The target is bacterial 2-aminomuconate deaminase.

Target sequence: MTEAVHAAAAPAPVGRYPHARRAGGLLFLSGIGPRDPATDTVPGNVLDAEGRVIARDIAAQTRAVLANVRTVLQASGARWEDLVDVTVYLTDMADFAAYNAVWAEHFPDPAAAPCRTTLGIDALPTPIAIEMKCVATIGRHPTPLSRPAGEGGTIGGADGGVRATDADAPASMKE

Starting minibinder sequence: MLEEEYKKLIKLYEKAVKELSEKEVKEFFNAVDQLFNMPAIPKTKENVAKQLIKHFEKKIEEKKKKK

Structure prediction before any mutation:
Amino acid sequence: MTEAVHAAAAPAPVGRYPHARRAGGLLFLSGIGPRDPATDTVPGNVLDAEGRVIARDIAAQTRAVLANVRTVLQASGARWEDLVDVTVYLTDMADFAAYNAVWAEHFPDPAAAPCRTTLGIDALPTPIAIEMKCVATIGRHPTPLSRPAGEGGTIGGADGGVRATDADAPASMKE
Amino acid sequence: MLEEEYKKLIKLYEKAVKELSEKEVKEFFNAVDQLFNMPAIPKTKENVAKQLIKHFEKKIEEKKKKK
């Protein structure tokens, strides 16, 4: 069973897709860029008249991407430590060393860090220098229950043929 | 140092006025304006300034080769 996640505190998607999707104990995040959701701006960009990035602070953009990843994880009920795989897209590989330094600040223990692939690409759909595609582990995400005036909760749909049995999961939403 | 990079940018702008087209000079001015108004710490602005210097130095050098 799969379930879409919408993260109101993360930057709005630029197309018709959710911030993340839960599938089988995994959480698949959509590509996450460095846009600041509060200001709707990308930190550190200088643009030409055609809207192309001609200079940027890649360290600031990397921090902004990682902050947005935290926001989507939090909205999904996942923890930072639940990240298992991250693909990093840079529009200019000359940015690798500075981006990698920020990465090390956020993942100081390599035994706890997610798997990582870094790629140089020609462009991204908006004027940004970095984007990340992430996968995390997550426990079962139960359907939220409404609380009627009485006890017992109200569920907004019929309980169709699903099994009642689930393992006790450390998927409790700790934080 | 941020001050040193800004001094380099100003000198490069004076050269750009002589070597680049009116449109390209306007783009240079707009890029520097974006940098000056950037809500960022001095280290960030220093790094961006260095990138702008390299970008416009390359434009000036390429313009000279074609002439």
């Amino acid at each position: 069973m799969t379930e879409a996640v919408h993260a109101a505190a993360a930057p709005a998607p630029v197309g018709r897709y959710p911030h993340a999707r839960r599938a089988g104990g995994l959480l698949f995040l959509s590509g996450i860029g460095p846009r600041d959701p509060a200001t709707d701006t990308v930190p550190g960009n200088v643009l030409d008249a055609e809207g192309r990035v001609i200079a940027r602070d890649i360290a600031a953009q990397t921090r902004a991407v990682l902050a947005n990843v935290r926001t989507v994880l939090q909205a999904s009920g996942a923890r930072w430590e639940d990240l298992v795989d991250v693909t990093v897209y840079l529009t200019d590989m000359a940015d690798f060393a500075a981006y990698n330094a920020v990465w090390a600040e956020h993942f100081p223990d390599p035994a706890a860090a997610p798997c990582r692939t870094t790629l140089g690409i020609d462009a991204l759909p908006t004027p940004i220098a970095i984007e990340m595609k992430c996968v995390a582990t997550i426990g079962r995400h139960p359907t939220p229950l409404s609380r009627p005036a009485g006890e017992g909760g109200t569920i907004g749909g019929a309980d169709g043929g699903v099994r009642a049995t689930d393992a006790d999961a450390p998927a409790s939403m700790k934080e | 140092m941020l001050e040193e990079e800004y001094k380099k940018l100003i000198k490069l702008y004076e050269k750009a006025v002589k070597e680049l087209s009116e449109k390209e000079v306007k783009e240079f001015f707009n890029a520097v304006d974006q940098l000056f108004n950037m809500p960022a710490i001095p280290k960030t602005k220093e790094n961006v300034a260095k990138q702008l210097i390299k970008h416009f130095e390359k434009k000036i050098e390429e313009k000279k080769k074609k002439k």

All structures and binding outcomes here are computational estimates, and none has been measured.

## Step 1

Binder Thr44 hydrogen-bonds to and rests against target Asp57, while binder Val48, also on helix 3, only grazes the surface. Does the p.Thr44Ser, p.Val48Ile variant bind less well than its parent, the starting design?

Prediction: No, it binds better and becomes the parent. Ser44 keeps the hydrogen bond, and Ile48 packs against target Arg56. The larger isoleucine may fill a gap, though neither change is tested alone.

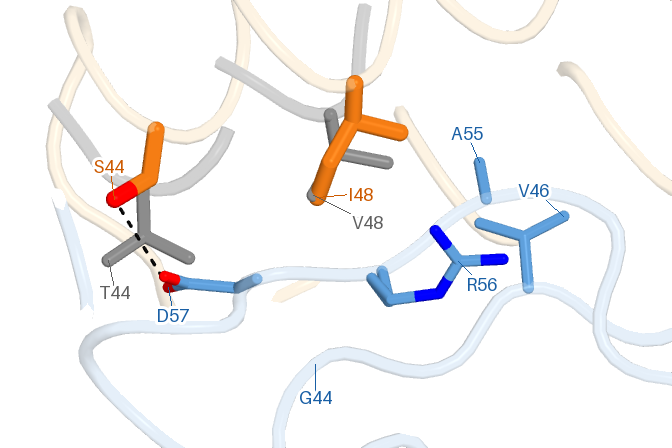
Changes p.Val48Ile and p.Thr44Ser, old side chains gray and new ones orange, with target residues including Arg56 and Asp57 in blue. Dashes in these pictures mark polar contacts in a single prediction; some don't hold up in repeat predictions, and the text doesn't count them.

## Step 2

Binder Glu27, on helix 2, touches target Asp48 and hydrogen-bonds to the target's Ala49 backbone, close to its like-charged Glu50. Binder Ile48 meets target Arg56. What do p.Glu27Leu and p.Ile48Met mean for target engagement?

Prediction: Probably much weaker engagement, so the parent stays. No reliable binding pose emerges. Leucine removes a charge repulsion but also a hydrogen bond, and flexible methionine may pack less well than isoleucine.

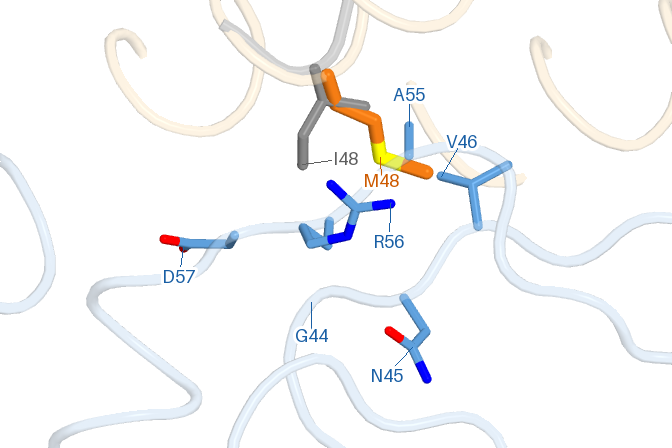
Change p.Ile48Met, overlaid on the parent's pose, near target Gly44, Arg56 and Asp57.

## Step 3

Binder Gln51, on helix 3, lies against target Ala55 and hydrogen-bonds to the target's Arg56 backbone. What does p.Gln51Pro, together with p.Glu27Ala and p.Ile48Val, do to the interaction?

Prediction: It loosens the interaction, and the parent stays. The pose shifts: Ala27 touches target Asp48 and Ala49, Val48 meets target Ala55 and Asp57, and Pro51 hardly reaches the target. Binder Gln34 switches its backbone hydrogen bond from target Leu47 to Asn45, and binder Met38 and Leu52 lose packing. Proline cannot supply glutamine's hydrogen bond and may distort the helix.

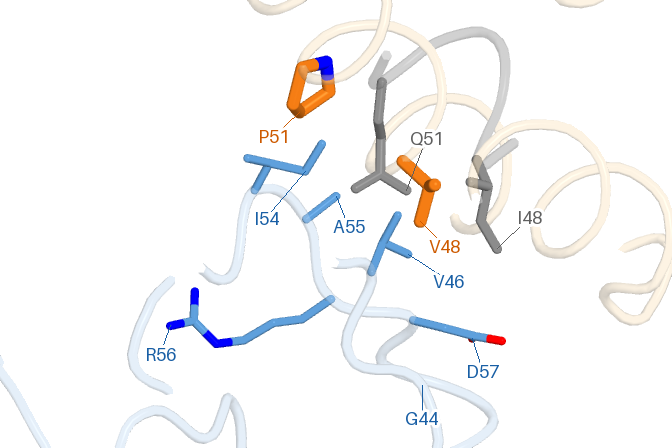
Changes p.Ile48Val and p.Gln51Pro beside target Ile54 through Asp57.

## Step 4

Binder Ser44 and Ile48 contact target Asp57 and Arg56 respectively, while binder Lys59 has no lasting partner. Does the p.Ser44Thr, p.Ile48Val, p.Lys59Leu variant bind less well than the parent?

Prediction: Yes, far less well, and it is dropped. This is the starting design plus Leu59, yet it has no dependable pose. Losing Lys59 may therefore add to the cost of undoing step 1, for reasons the contacts do not explain.

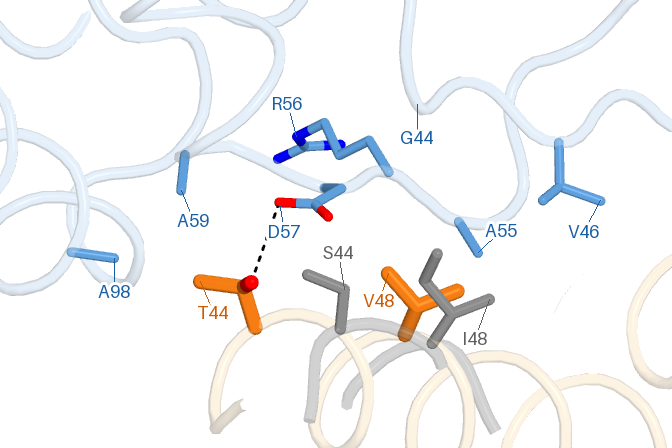
Changes p.Ile48Val and p.Ser44Thr near target Ala55, Arg56 and Asp57.

## Step 5

Binder Gln34, on helix 2, touches target Val46 and hydrogen-bonds to the target's Leu47 backbone. Binder Leu52, on helix 3, covers target Val46, Ile54 and Ala55. How do p.Gln34Phe, p.Ile48Val and p.Leu52Asn affect engagement?

Prediction: Engagement is probably far weaker, and the parent stays. The pose is uncertain. Phenylalanine cannot make the hydrogen bond, and polar asparagine likely suits the hydrophobic patch poorly.

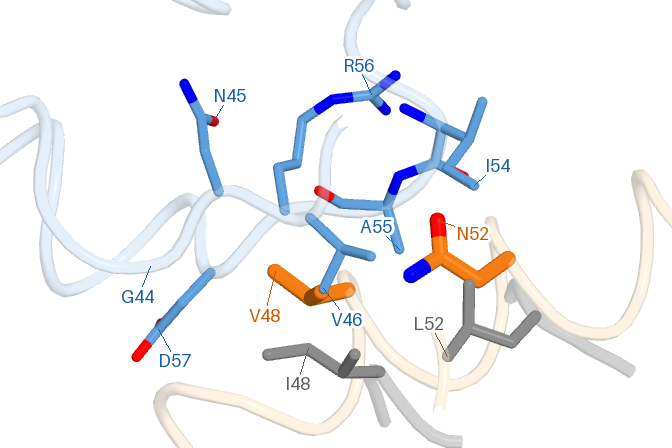
Changes p.Ile48Val and p.Leu52Asn, overlaid on the parent's pose, near target Val46, Ile54 and Ala55.

## Step 6

Binder Phe56, on helix 3, leans on target Ile54, while binder Glu27 and Gln51 bond to the target backbone. What do p.Glu27Pro, p.Gln51Asn and p.Phe56Tyr do to the interaction?

Prediction: They loosen it greatly and are discarded. No convincing pose remains. Proline may disturb helix 2, and asparagine may be too short to reach glutamine's partner.

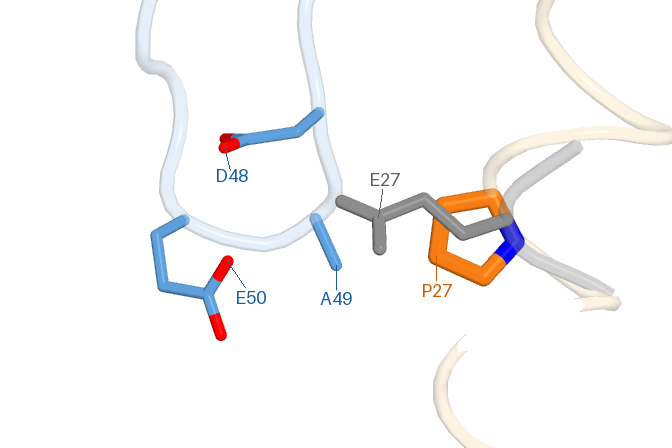
Change p.Glu27Pro, overlaid on the parent's pose, beside target Asp48, Ala49 and Glu50.

## Step 7

Binder Gln51 bonds to the target's Arg56 backbone, and binder Leu52 spans target Val46, Ile54 and Ala55. Does the p.Gln51Glu, p.Leu52Met variant bind less well than the parent?

Prediction: Yes, much less well, so the parent stays. Glu51 still touches target Ala55 but loses the hydrogen bond and sits near negatively charged target Asp95. Met52 keeps target Val46 and Ala55 but loses Ile54, while binder Ile48 gains target Asp57. The lost bond, repulsion and poorer packing could each contribute.

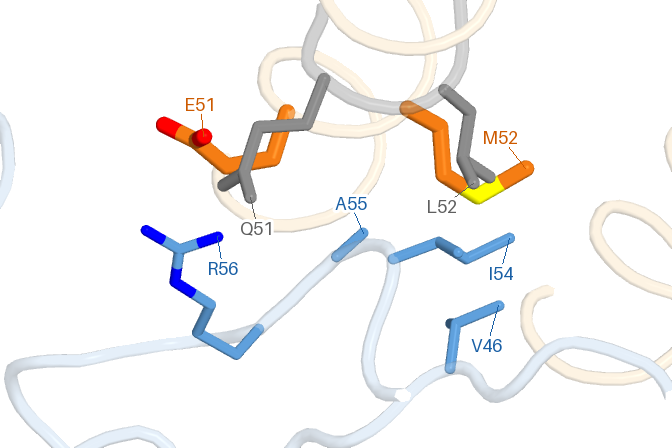
Changes p.Gln51Glu and p.Leu52Met with target Val46, Ile54, Ala55 and Arg56.

## Step 8

Binder Glu27 and Gln51 hold the target backbone, and binder Leu52 occupies the hydrophobic patch. What follows for engagement from p.Glu27Leu, p.Gln51Asp and p.Leu52Tyr?

Prediction: Probably much weaker engagement, and nothing is kept. The binder cannot be placed reliably. Both hydrogen bonds are likely lost, and tyrosine may be too bulky for leucine's place.

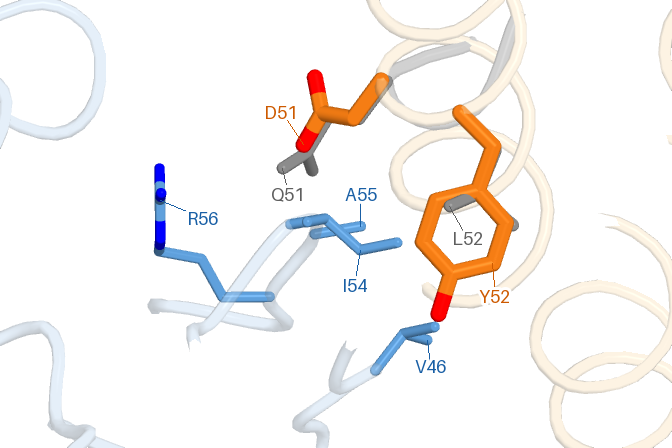
Changes p.Gln51Asp and p.Leu52Tyr, overlaid on the parent's pose, near target Val46, Ile54 and Arg56.

## Step 9

Binder Met38, in the loop between helices 2 and 3, rests on target Gly44, and binder Phe56 on target Ile54. What do p.Met38Ala and p.Phe56Tyr do to the interaction?

Prediction: They loosen it sharply, and the parent stays. There is no trustworthy pose. Alanine probably cannot reach the surface that glycine leaves exposed, though tyrosine's added hydroxyl could also be responsible.

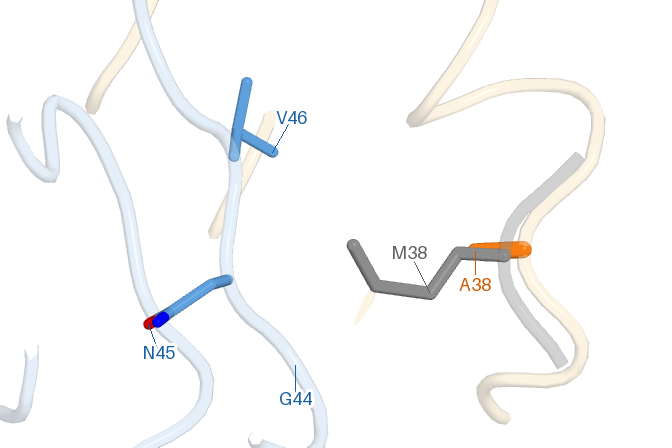
Change p.Met38Ala, overlaid on the parent's pose, beside target Gly44, Asn45 and Val46.

## Step 10

Binder Glu27, Ser44 and Gln51 hydrogen-bond to target Ala49, Asp57 and Arg56 respectively. Does the p.Glu27Leu, p.Ser44Lys, p.Gln51Met variant bind less well than the parent?

Prediction: Yes, far less well, and it is set aside. Its pose is unresolved. Lysine could in principle pair with target Asp57, but that apparently does not make up for replacing these hydrogen-bonding side chains.

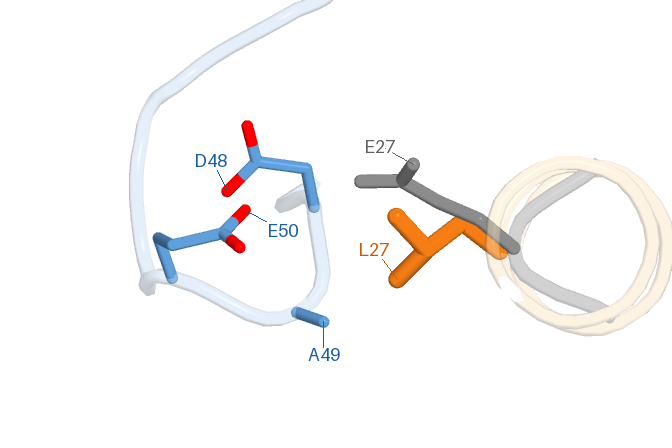
Change p.Glu27Leu, overlaid on the parent's pose, beside target Asp48, Ala49 and Glu50.

## Step 11

Binder Glu14, on helix 1, makes no consistent contact, whereas binder Gln34 and Gln51 bond to the target backbone. How does engagement respond to p.Glu14Gln, p.Gln34Lys and p.Gln51Thr?

Prediction: It probably weakens greatly, so the parent stays. No clear pose is found. Lysine and threonine likely fail to reproduce the reach and bonding geometry of the glutamine amides.

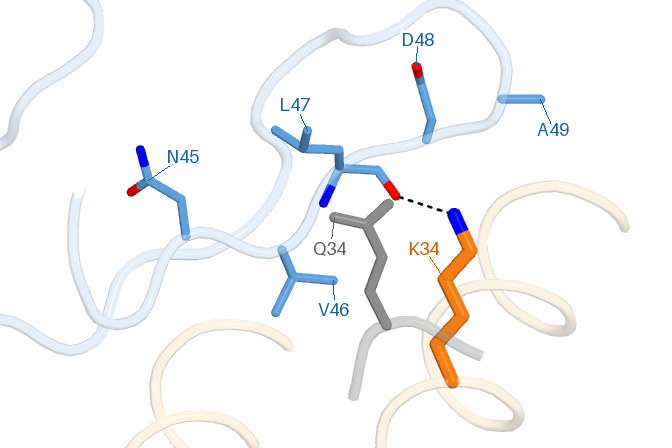
Change p.Gln34Lys near target Asn45, Val46 and Leu47.

## Step 12

Binder Asp33, on helix 2, and Ala40, in the loop, have no regular target partners. Binder His55, on helix 3, touches target Ile54. What do p.Asp33Gln, p.Ala40Leu and p.His55Tyr do to the interaction?

Prediction: They tighten it, and this variant becomes the parent. Leu40 reaches target Ala60, Tyr55 keeps contact with target Ile54, and Gln33 remains unengaged. As the pose shifts, binder Met38 gains target Val46, binder Ser44 packs against target Asp57, and binder Asn47 hydrogen-bonds to that aspartate. Broader packing and the new bond plausibly help, but no single change can be credited.

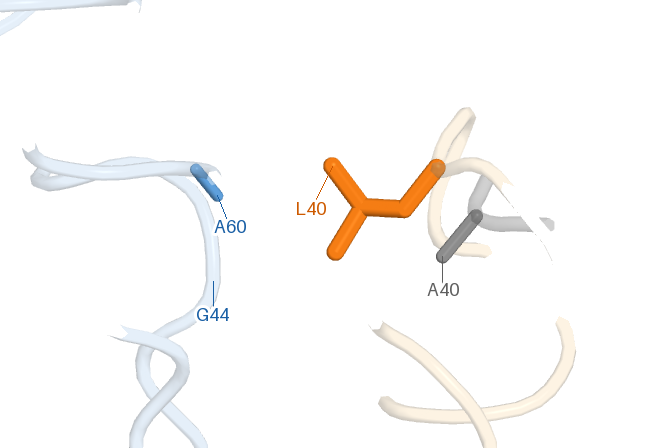
Change p.Ala40Leu with target Gly44 and Ala60.

## Step 13

Binder Gln34 and Ser44 bond to target Leu47 and Asp57 respectively, while the binder's loop residue Ile41 just brushes target Arg63. Does the p.Gln34Lys, p.Ile41Val, p.Ser44Leu variant bind less well than the new parent?

Prediction: Yes, much less well, and it is dropped. It lacks a credible pose. Leucine offers the aspartate no hydrogen bond, and lysine may again be a poor substitute for glutamine.

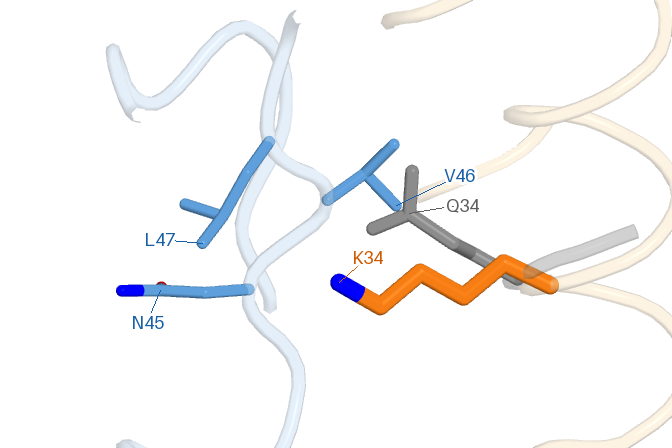
Change p.Gln34Lys, overlaid on the parent's pose, beside target Asn45, Val46 and Leu47.

## Step 14

Binder Ala31, on helix 2, skims target Val46 and Ile54, both of which binder Leu52 contacts. What is the consequence of p.Ala31Met and p.Leu52Tyr for engagement?

Prediction: Probably far weaker engagement, so the parent stays. No reliable pose results. Two larger side chains facing the same patch may overcrowd it.

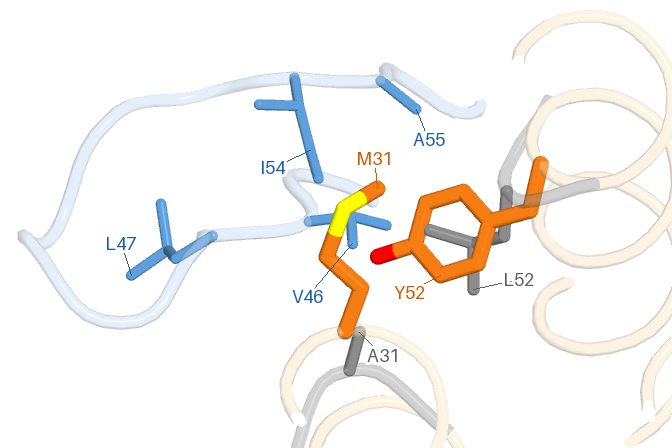
Changes p.Leu52Tyr and p.Ala31Met near target Val46, Ile54 and Ala55.

## Step 15

Binder Glu27 now sits near like-charged target Asp48, binder Met38 lies along target Gly44 through Val46, and binder Ser44 holds target Asp57. What do p.Glu27Val, p.Met38Thr and p.Ser44Lys do to the interaction?

Prediction: They loosen it greatly and are discarded. The pose is again uncertain. Threonine probably lacks methionine's reach, and lysine may be too long for serine's place.

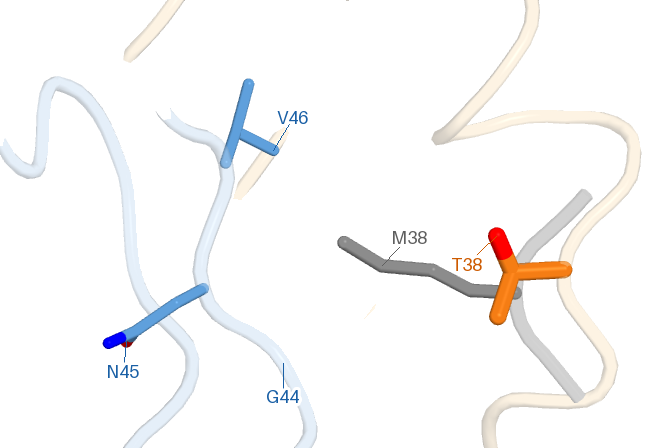
Change p.Met38Thr, overlaid on the parent's pose, beside target Gly44, Asn45 and Val46.

## What the target wants

The best design comes from step 12 and carries p.Asp33Gln, p.Ala40Leu, p.Thr44Ser, p.Val48Ile and p.His55Tyr. Its interface is modelled with confidence, and it is predicted to bind far better than the starting design.

Final sequence: MLEEEYKKLIKLYEKAVKELSEKEVKEFFNAVQQLFNMPLIPKSKENIAKQLIKYFEKKIEEKKKKK

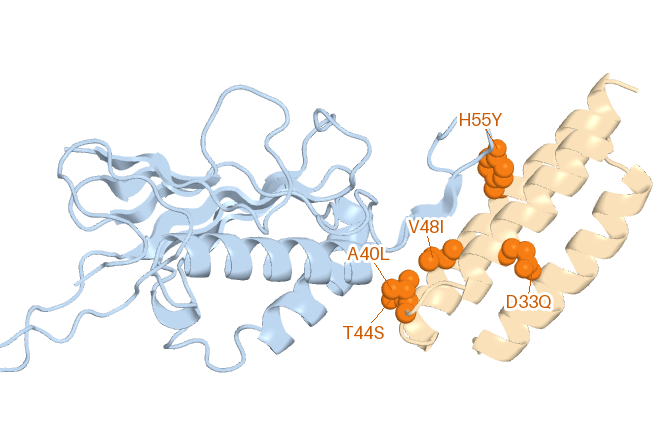
The final complex, target pale blue and binder pale orange, with side chains that differ from the start as orange spheres.

The predictions favor close hydrophobic packing: binder Leu52 over target Val46, Ile54 and Ala55, and aromatic rings at binder positions 55 and 56 against target Ile54. Sizeable nonpolar side chains extend the interface, with binder Met38 and Ile48 at target Gly44 and binder Leu40 at target Ala60.

They also favor hydrogen bonds around this patch: binder Gln34 and Gln51 to the backbone of target Leu47 and Arg56, and the binder's small, polar Ser44 and Asn47 to target Asp57.

They disfavor variants with helical prolines, an acid at binder position 51, bulk at 44, a short side chain at 38, or replacements for binder Gln34, Gln51 or Leu52. Every variant replacing binder Glu27 also fares worse, despite the nearby target acids. Because the changes always come in groups, these preferences for individual positions remain inferences.